Q: What does a nanobody have to solve, chemically, to hold a glutaredoxin domain-containing protein from Micrococcales at a site that sets proline-rich loops beside an acidic strand and a helix with small and greasy side chains? Here are the two sequences, each numbered straight along the chain.
Target: MTAPVPVTVYSKPSCVQCTATKRHLDRKHITYEEDDATTDGNLAAILSLGHKAAPVVVIAPDGPGSELSWAEYRPDLIDALAENRIDDIRNALDRKAT
Starting nanobody: QVKLEESGGGLVQAGRSLRLSCAASEHLSSFSATGWFRQAPGKERESVAVIFSGGGRTSYADSVKGRFTISRDNAKKTLYLQMNSLKPEDTAVYYCAAVRLRGGRSGSWGQGTQVTVSS

The predicted pose of the binder on its target:
Amino acid sequence: MTAPVPVTVYSKPSCVQCTATKRHLDRKHITYEEDDATTDGNLAAILSLGHKAAPVVVIAPDGPGSELSWAEYRPDLIDALAENRIDDIRNALDRKAT
Amino acid sequence: QVKLEESGGGLVQAGRSLRLSCAASEHLSSFSATGWFRQAPGKERESVAVIFSGGGRTSYADSVKGRFTISRDNAKKTLYLQMNSLKPEDTAVYYCAAVRLRGGRSGSWGQGTQVTVSS
């Protein structure tokens, strides 16, 4: 069962992990908005989320106010998203934060 | 904060159609995505349809694919949901939502419009 989730991928040119992230999302039939990680505004947004560089994926599974985000190519999280296992994503992100 | 106002809900018989509208106080292109969510009595709110600002790509819940169509009119700052072949299971409050998915700015919800589908 797929459910539509707002998804944005911040990416840059010549970025192996960005390519891997987008290909994995495409393979799982996840629709996303792509934005340029190299602009000053988007870089500031990435840093404010606690990340350092592209790729950064931001999702809002329950709409505005439910935002979750991660950096790097995370096939485990993309698979969980494709299966609508949002609690698994939250748990994975919370464990890393502690 | 962006204002979102839904309209077009009502009571309809199963098999019939409704079109929901959502008027926004700013251009829809200022969001990364806009969409419709719904909440039936006693259930959690669920995503129904999303349209992404870049290229107008869309995504739908499996339960509505082929029956519902999300669209937008950027000049009117309005998001639409065309709901065809309605079923009693589609009965819910439908919410318009807009997300920015950027640090420091959150999106917004509309107040909701009731859709009731009788058998």

A: It has to cover greasy, uneven loops while also satisfying charged and polar groups. Every structure and outcome here is computed by a model, not measured at the bench, so each verdict is a prediction.

In the starting model, the binder's Phe52, in CDR2, packs on the target's Pro6, Val7, Thr31, Tyr32 and Glu33. Nearby, Val50 covers Pro4 and Pro6, Gly54 makes a backbone hydrogen bond to Glu33, and Arg57 lies on Thr31. In CDR3, Ala97 and Val99 pack on Pro64, while Leu101 packs on Thr8 and makes a backbone hydrogen bond to Tyr10. The binder's framework residues Phe37, Ser47, Asp62 and Trp109 hold the target's loops around Thr2, Pro4 and Asp62 to Pro64. This is the first working design.

Q: Start in CDR3. Determine whether predicted binding rises after the paired mutations Val99 to Tyr and Ser108 to Leu.

A: No, it is predicted to stay flat. Val99 packs on the target's Pro6 and Pro64; Tyr99 keeps both and adds Ala60 and Gly63. Residue 108 only grazes Pro64 either way. The contacts don't explain why the wider coverage brings no gain. The working design keeps Val99 and Ser108.

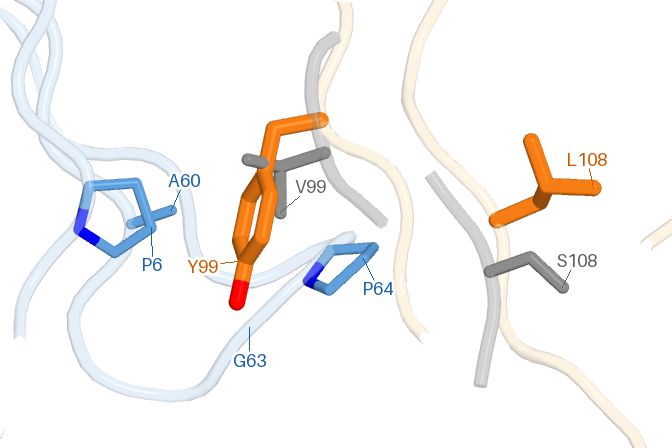
Val99 to Tyr and Ser108 to Leu, with the old side chains gray, the new ones orange and the target's Pro6, Ala60, Gly63 and Pro64 blue. Dashes in these pictures mark polar contacts in a single prediction; some don't hold up in repeat predictions, and the text doesn't count them.

Q: Does Thr34 to Ser, in CDR1, compromise predicted binding relative to the working design?

A: No, the variant is predicted to match it. Neither side chain has a lasting contact with the target, and one small polar residue replaces another, which probably explains the small effect. The binder's Arg57 does pick up a salt bridge with Glu33 in this model, but the ranking doesn't move. Thr34 stays.

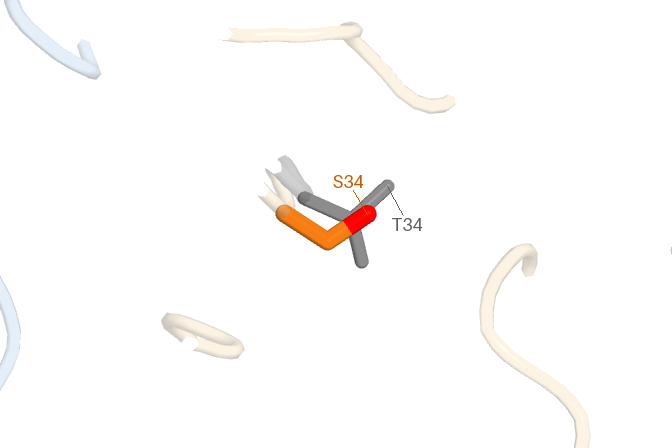
Thr34 to Ser, with no target residue close enough to be drawn.

Q: Is the variant with Phe52 to His, Ser53 to Asn and Gly107 to Ser worth synthesizing if my goal is a design predicted to bind more tightly?

A: No, it is predicted to bind less well. Phe52 is the broad CDR2 contact spanning Pro6 to Glu33, Ser53 brushes Glu33, and Gly107 in CDR3 brushes Pro64. The model can't place the variant reliably, so its new contacts are unreadable. A likely factor is that histidine is more polar than phenylalanine, though the mutations come together and none can be blamed alone. The working design is unchanged.

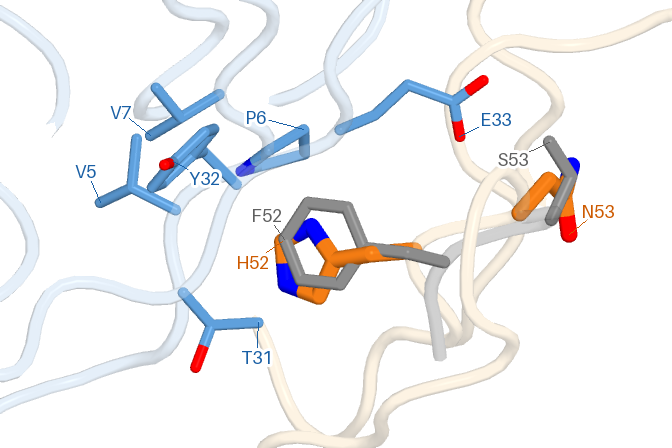
Phe52 to His and Ser53 to Asn, near the target's Pro6, Val7, Thr31, Tyr32 and Glu33.

Q: If it isn't too much trouble, could you let me know whether Gly103 to Arg, Gly107 to Phe and Ser108 to Asp, all in CDR3, are likely to hurt the interaction with the target?

A: Yes, together they are predicted to hurt it badly. Gly103 has no lasting contact in the working design, while Gly107 and Ser108 skim Pro64. The variant's placement is too uncertain to show what replaces them. Large side chains in place of two glycines may simply need room that isn't there. None of the three is carried forward.

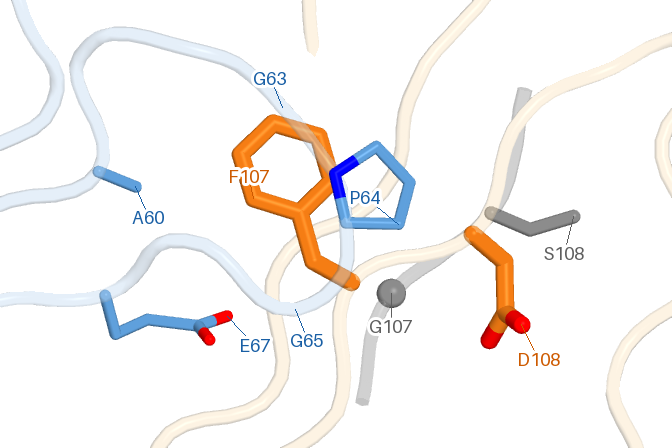
Gly107 to Phe and Ser108 to Asp, near the target's Ala60, Gly63, Pro64 and Glu67.

Q: Does Ser59 to Phe, at the end of CDR2, strengthen how the binder is predicted to hold onto the target?

A: No, binding is predicted to get weaker. Ser59 lightly touches the target's Pro4. Phenylalanine could in principle pack on a proline, but the model finds no dependable placement for this variant. The side chain is probably too bulky for the spot. Since this is a single mutation, the loss belongs to it, and Ser59 stays.

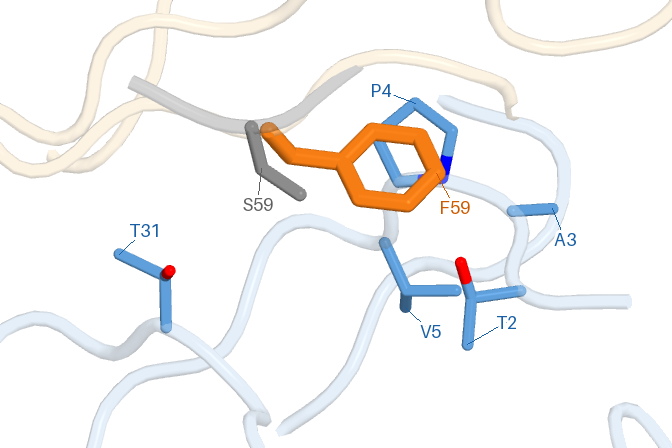
Ser59 to Phe, laid onto the earlier design's pose, near the target's Thr2, Pro4 and Thr31.

Q: Any predicted binding benefit from combining Ser32 to Glu in CDR1, Gly54 to His in CDR2 and Gly107 to Ile in CDR3?

A: None. The set is a predicted liability, and a large one. Ser32 sits lightly against Thr8 and Glu33, Gly54 makes its backbone hydrogen bond to Glu33, and Gly107 grazes Pro64. What becomes of those contacts is unclear in the variant's model. Glu32 would bring a negative charge close to the target's own Glu33, so repulsion is a plausible contributor. The working design stands.

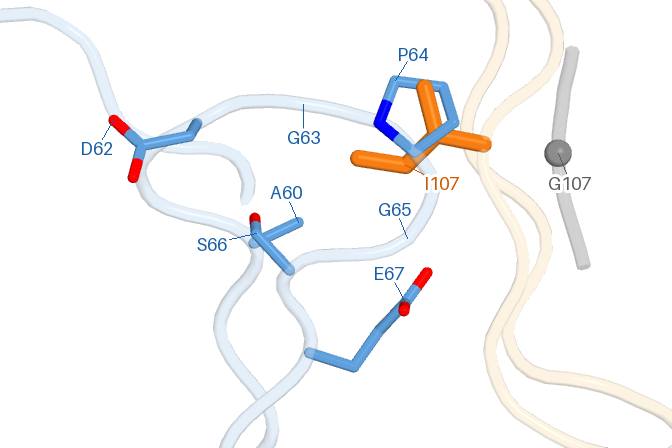
Gly107 to Ile, laid onto the earlier design's pose, near the target's Ala60, Gly63, Pro64 and Glu67.

Q: Determine whether predicted binding rises after Ala33 to Gly, in CDR1.

A: No, it is predicted to fall. Ala33 makes only slight contact with the target's Pro6, and the variant has no trustworthy pose to compare. Glycine lacks alanine's methyl group and makes the backbone more flexible, which may loosen the loop. The mutation stands alone, so even this small trim appears costly. Ala33 remains.

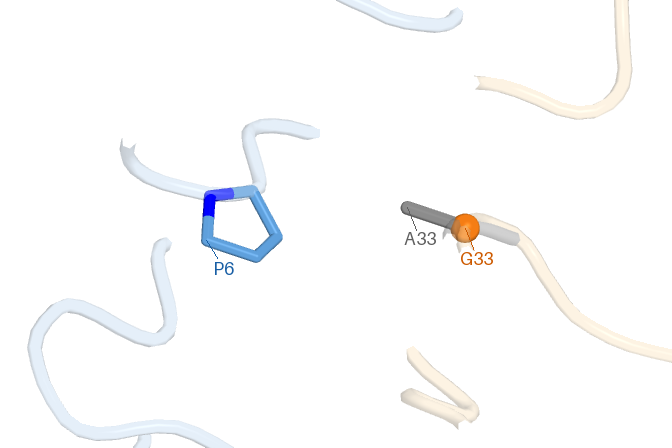
Ala33 to Gly, near the target's Pro6.

Q: Does the combination of Arg57 to Tyr in CDR2 with Gly107 to Asp and Ser108 to Phe in CDR3 compromise predicted binding relative to the working design?

A: Yes, by prediction it compromises it severely. Arg57 packs on the target's Thr31, and residues 107 and 108 skim Pro64. The variant's own contacts can't be read with confidence. Losing arginine's positive charge near the acidic strand could contribute, but the combination can't show which mutation matters most. All three are dropped.

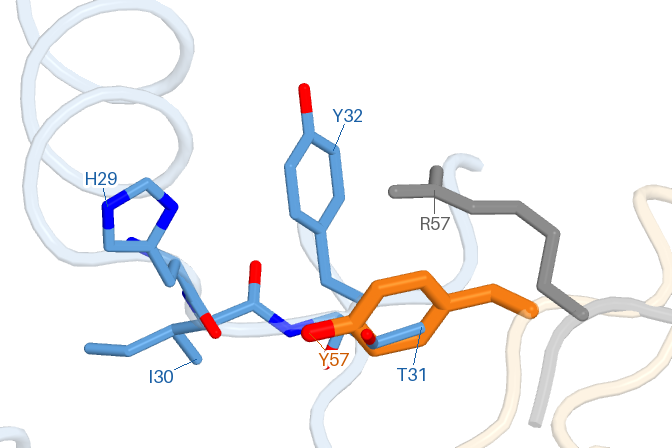
Arg57 to Tyr, laid onto the earlier design's pose, near the target's Ile30, Thr31 and Tyr32.

Q: Is the variant with Phe52 to Trp and Thr58 to Ser, both in CDR2, worth synthesizing if I want stronger predicted binding?

A: Probably not; the model expects weaker binding. Thr58 has no lasting target contact, whereas Phe52 covers Pro6, Val7, Thr31, Tyr32 and Glu33. Tryptophan is also aromatic but larger, so it may not fit where phenylalanine does. The variant's pose is too unsure to confirm that, and the mutations aren't separated. Phe52 and Thr58 stay.

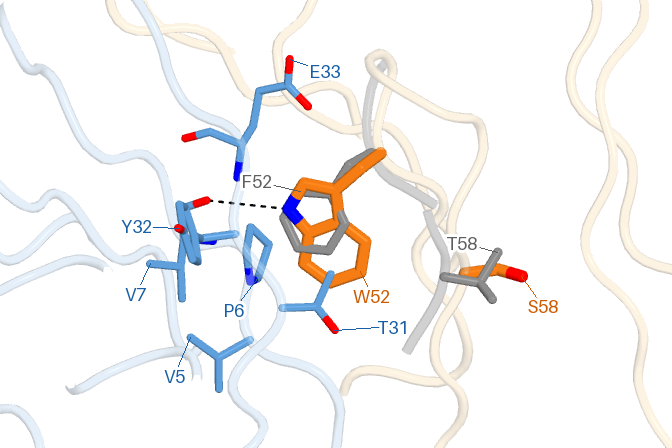
Phe52 to Trp and Thr58 to Ser, near the target's Pro6, Val7, Thr31, Tyr32 and Glu33.

Q: If it isn't too much trouble, could you let me know whether Phe52 to Ile, by itself, is likely to hurt the interaction with the target?

A: Yes, it is predicted to hurt it. Isoleucine is greasy too, but it has no aromatic ring and is smaller than phenylalanine, so it probably covers the Pro6-to-Glu33 surface less well. The new contacts aren't resolved. With nothing else changed, the loss does trace to position 52, and the working design keeps Phe52.

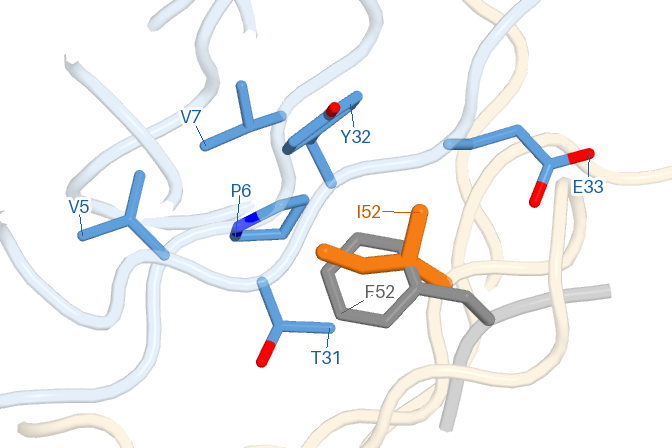
Phe52 to Ile, laid onto the earlier design's pose, near the target's Pro6, Val7, Thr31, Tyr32 and Glu33.

Q: Does Leu101 to Lys, in the middle of CDR3, strengthen how the binder is predicted to hold onto the target?

A: Yes, it is predicted to strengthen binding. Leu101 packs on Thr8 and makes a backbone hydrogen bond to Tyr10. Lys101 gives up the packing but keeps that hydrogen bond. Elsewhere, the binder's Ser32 gains a hydrogen bond to Thr8, and Arg102 now packs on Ala45. A positive charge probably suits the nearby acidic strand better than leucine does, although no salt bridge appears in this model. Lys101 joins the working design.

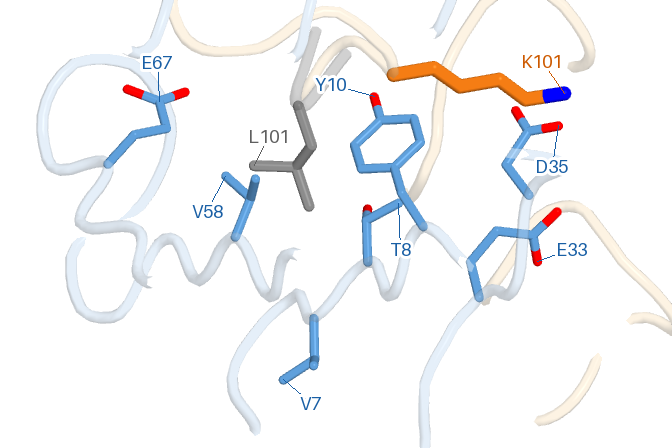
Leu101 to Lys, near the target's Thr8, Tyr10, Glu33 and Asp35.

Q: Any predicted binding benefit from Phe52 to Arg with Ser53 to Thr, now on the Lys101 background?

A: None. It's a predicted liability, and a large one. Arg52 hydrogen-bonds to Thr31 and to the backbone of Tyr32 and packs on both, but it loses phenylalanine's packing on Pro6, Val7 and Glu33. Residue 53 still only brushes Glu33, while Ser32 newly packs there. The polar gains probably don't repay the lost greasy coverage. Phe52 and Ser53 stay.

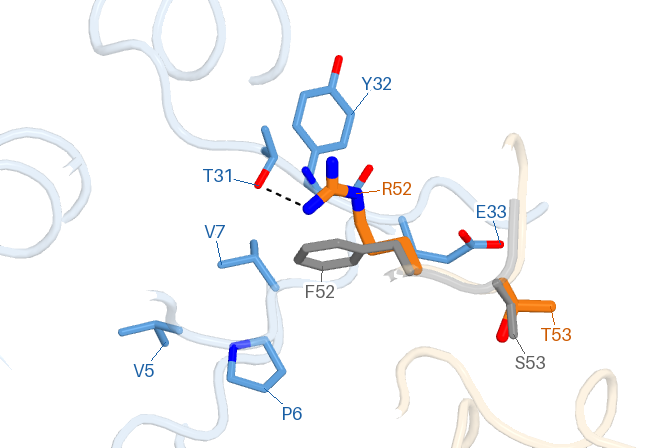
Phe52 to Arg and Ser53 to Thr, near the target's Pro6, Val7, Thr31, Tyr32 and Glu33.

Q: Determine whether predicted binding rises after Ser59 to Tyr in CDR2 and Gly104 to Tyr in CDR3.

A: No, it is predicted to fall steeply. Ser59 lightly touches Pro4, and Gly104 has no lasting contact. The variant can't be positioned with confidence. Bulk is again a reasonable suspect, since tyrosine is far larger than either original residue, but the pair doesn't reveal how the damage divides. Neither mutation is kept.

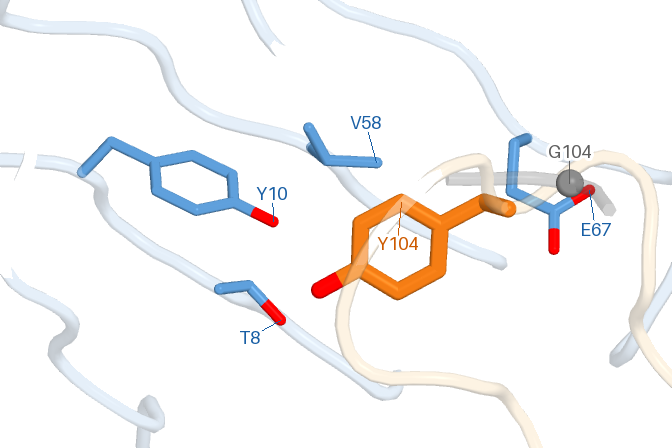
Gly104 to Tyr, laid onto the earlier design's pose, near the target's Thr8, Tyr10, Val58 and Glu67.

Q: Does the trio of Ser32 to Tyr, Phe52 to Lys and Gly107 to Asn compromise predicted binding relative to the working design?

A: Yes, heavily, according to the model. Ser32 now hydrogen-bonds to Thr8, Phe52 holds its broad greasy patch, and Gly107 skims Pro64. The variant's replacements for these contacts remain unresolved. Exchanging greasy Phe52 for charged lysine is a likely contributor, though not an isolated one. The working design is untouched.

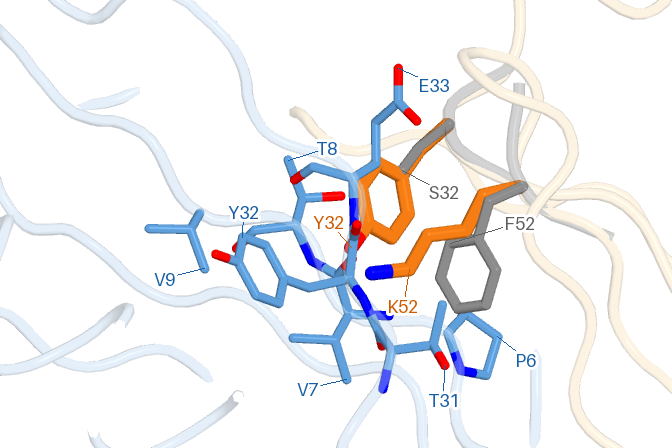
Phe52 to Lys and Ser32 to Tyr, laid onto the earlier design's pose, near the target's Pro6, Thr8, Thr31, Tyr32 and Glu33.

Q: Is the variant with Gly54 to Trp in CDR2 and Gly103 to His in CDR3 worth synthesizing if I'm after a better predicted binder?

A: No, it is expected to bind less well, despite some new contacts. Trp54 keeps the backbone hydrogen bond to Glu33 and adds packing there. His103, where glycine merely brushed Tyr10, packs on Gly41 and forms a backbone-to-backbone hydrogen bond with it. In exchange, the binder's Arg102 loses its packing on Gly41 and Ala45, which may outweigh the gains. Both glycines stay.

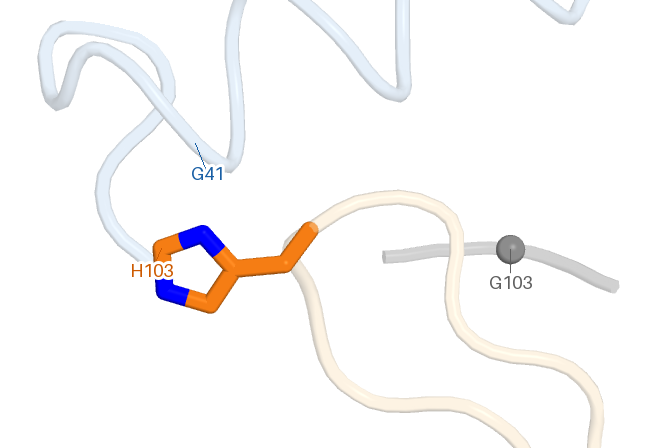
Gly103 to His, with the old binder laid onto the new pose, near the target's Gly41.

Q: If it isn't too much trouble, could you let me know whether Arg102 to Ile with Gly103 to Pro is likely to hurt the interaction with the target?

A: No, the pair is actually predicted to help. Arg102 packs on Gly41 and Ala45, while Ile102 only grazes Tyr10 and Ala45. Pro103, however, packs on Ala45 and Leu49, where Gly103 had just brushed Tyr10. A rigid, greasy proline plausibly suits this helix surface, but the pair is tested only together. Ile102 and Pro103 enter the working design.

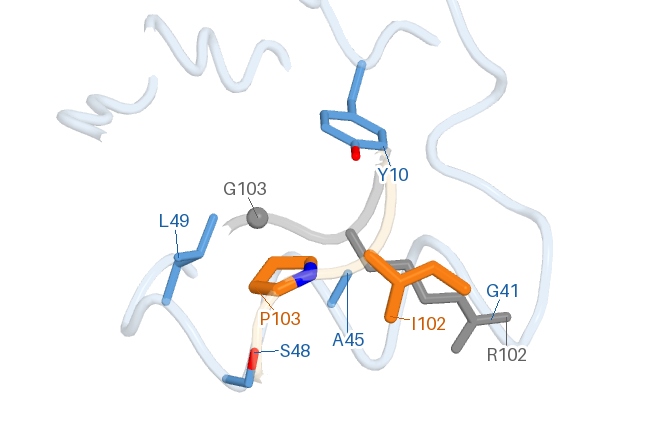
Arg102 to Ile and Gly103 to Pro, near the target's Tyr10, Gly41, Ala45 and Leu49.

Q: Does the CDR3 set Arg100 to Ser, Lys101 to Arg and Ile102 to Arg strengthen how the binder is predicted to hold onto the target?

A: Yes, the set is predicted to strengthen binding. Lys101 already has a salt bridge with Asp35 in the working design; Arg101 reaches both Glu33 and Asp35 and keeps the backbone hydrogen bond to Tyr10. Arg102 returns, packing on Gly41 and Ala45 and hydrogen-bonding to Asn42. Ser100 only brushes Tyr10. Pro103 trades Leu49 for Asn42 and Ile46, and Val99 loses Pro64. The stronger reach toward acidic residues probably helps, though the three mutations share the credit. All three are carried forward.

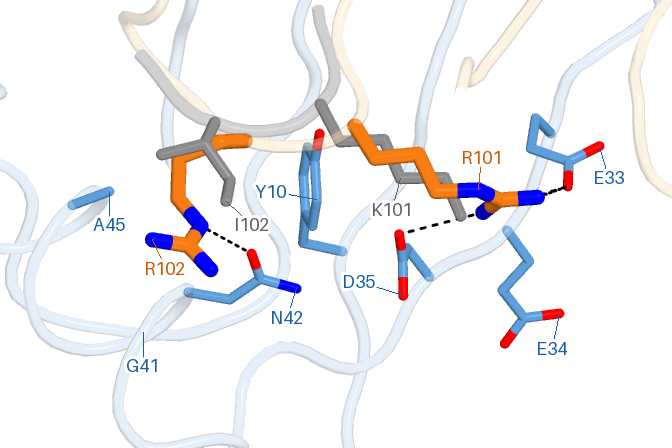
Lys101 to Arg and Ile102 to Arg, near the target's Tyr10, Glu33, Asp35, Gly41, Asn42 and Ala45.

Q: Any predicted binding benefit from Arg102 to Tyr with Gly107 to Thr?

A: None. It's a predicted liability, and a large one. Tyr102 still packs on Gly41 but loses Ala45 and the hydrogen bond to Asn42. Pro103 shifts from Asn42 and Ile46 back to Leu49, and the binder's Asp62 loses its hydrogen bond to the backbone of Thr2. Residue 107 only skims the target before and after. Losing arginine's polar reach to Asn42 is a likely factor, but the pair isn't separated. Arg102 and Gly107 stay.

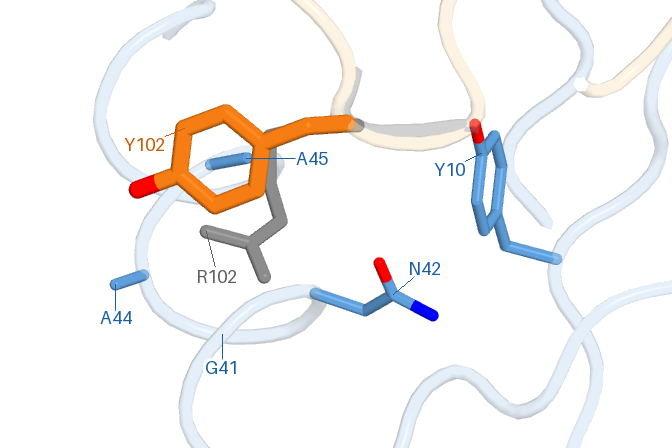
Arg102 to Tyr, near the target's Tyr10, Gly41, Asn42 and Ala45.

Q: Determine whether predicted binding rises after Ser32 to Lys, in CDR1.

A: No, it is predicted to fall sharply, even though Lys32 packs on Thr8, Tyr10 and Asp35 and forms a salt bridge with Asp35. Ser32's hydrogen bond to Thr8 disappears, as do Arg101's salt bridge with Glu33, Arg102's packing on Ala45 and a backbone-to-backbone hydrogen bond between the binder's Asp62 and Thr2. The new positive charge probably competes with Arg101 for the same acidic patch. This is a single mutation, so the loss is its own, and Ser32 stays.

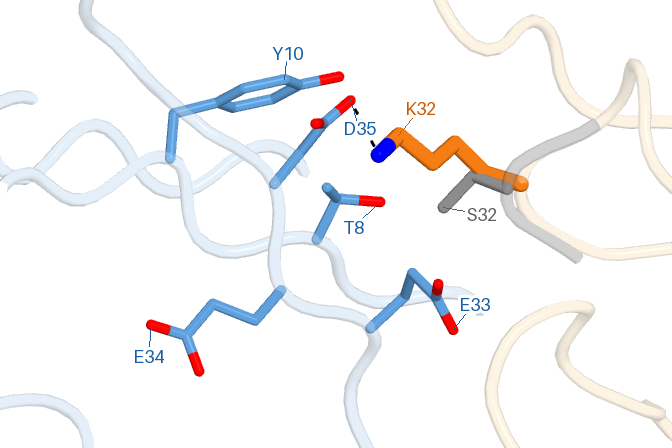
Ser32 to Lys, near the target's Thr8, Tyr10, Glu33 and Asp35.

Q: Which design comes out best, and what does this target want from a binder?

A: The best is the variant carrying Ser100, Arg101, Arg102 and Pro103, predicted to be far better than the start. Arg102 is also the starting residue, so the net changes are Arg100 to Ser, Leu101 to Arg and Gly103 to Pro.
Best design: QVKLEESGGGLVQAGRSLRLSCAASEHLSSFSATGWFRQAPGKERESVAVIFSGGGRTSYADSVKGRFTISRDNAKKTLYLQMNSLKPEDTAVYYCAAVSRRPGRSGSWGQGTQVTVSS

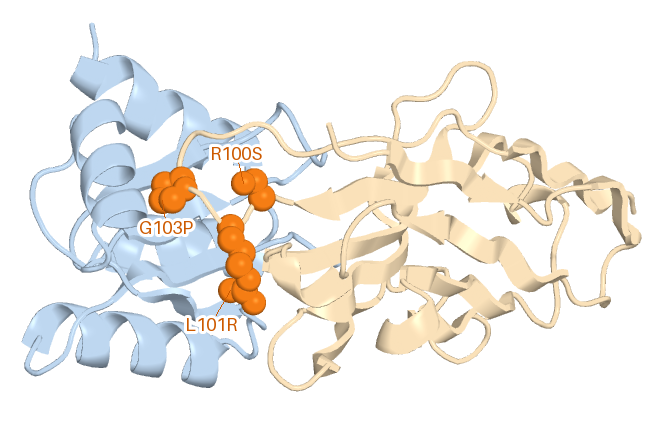
The whole final complex, with the target pale blue, the binder pale orange and the side chains that differ from the start as orange spheres.

The predictions favor a greasy CDR2 anchor joined to a positively charged CDR3. Position 52 wants phenylalanine: isoleucine alone loses ground, and tryptophan, histidine, arginine and lysine all appear in weaker-ranked variants, though alongside other mutations. Position 101 wants a positive charge facing Glu33 and Asp35; lysine helps by itself, and arginine belongs to a set that helps further. Next to it, Arg102 with Pro103 suits the helix around Gly41, Asn42, Ala45 and Ile46, although the proline is never tested alone.

Small residues matter as well. Ser32 is best left alone: lysine there costs a great deal even with a salt bridge of its own, and glutamate and tyrosine occur only in losing combinations. Ala33 and Ser59 also look worth keeping, since glycine at 33 and phenylalanine at 59 each weaken the prediction alone. Every variant that replaces Gly107 does worse, but always with other mutations, so caution there is sensible rather than proven.

The broader lesson is to judge a new contact by what it displaces. The predictions favor adding charge where acidic residues lack a partner, and disfavor giving up greasy coverage or crowding a charge that is already well placed.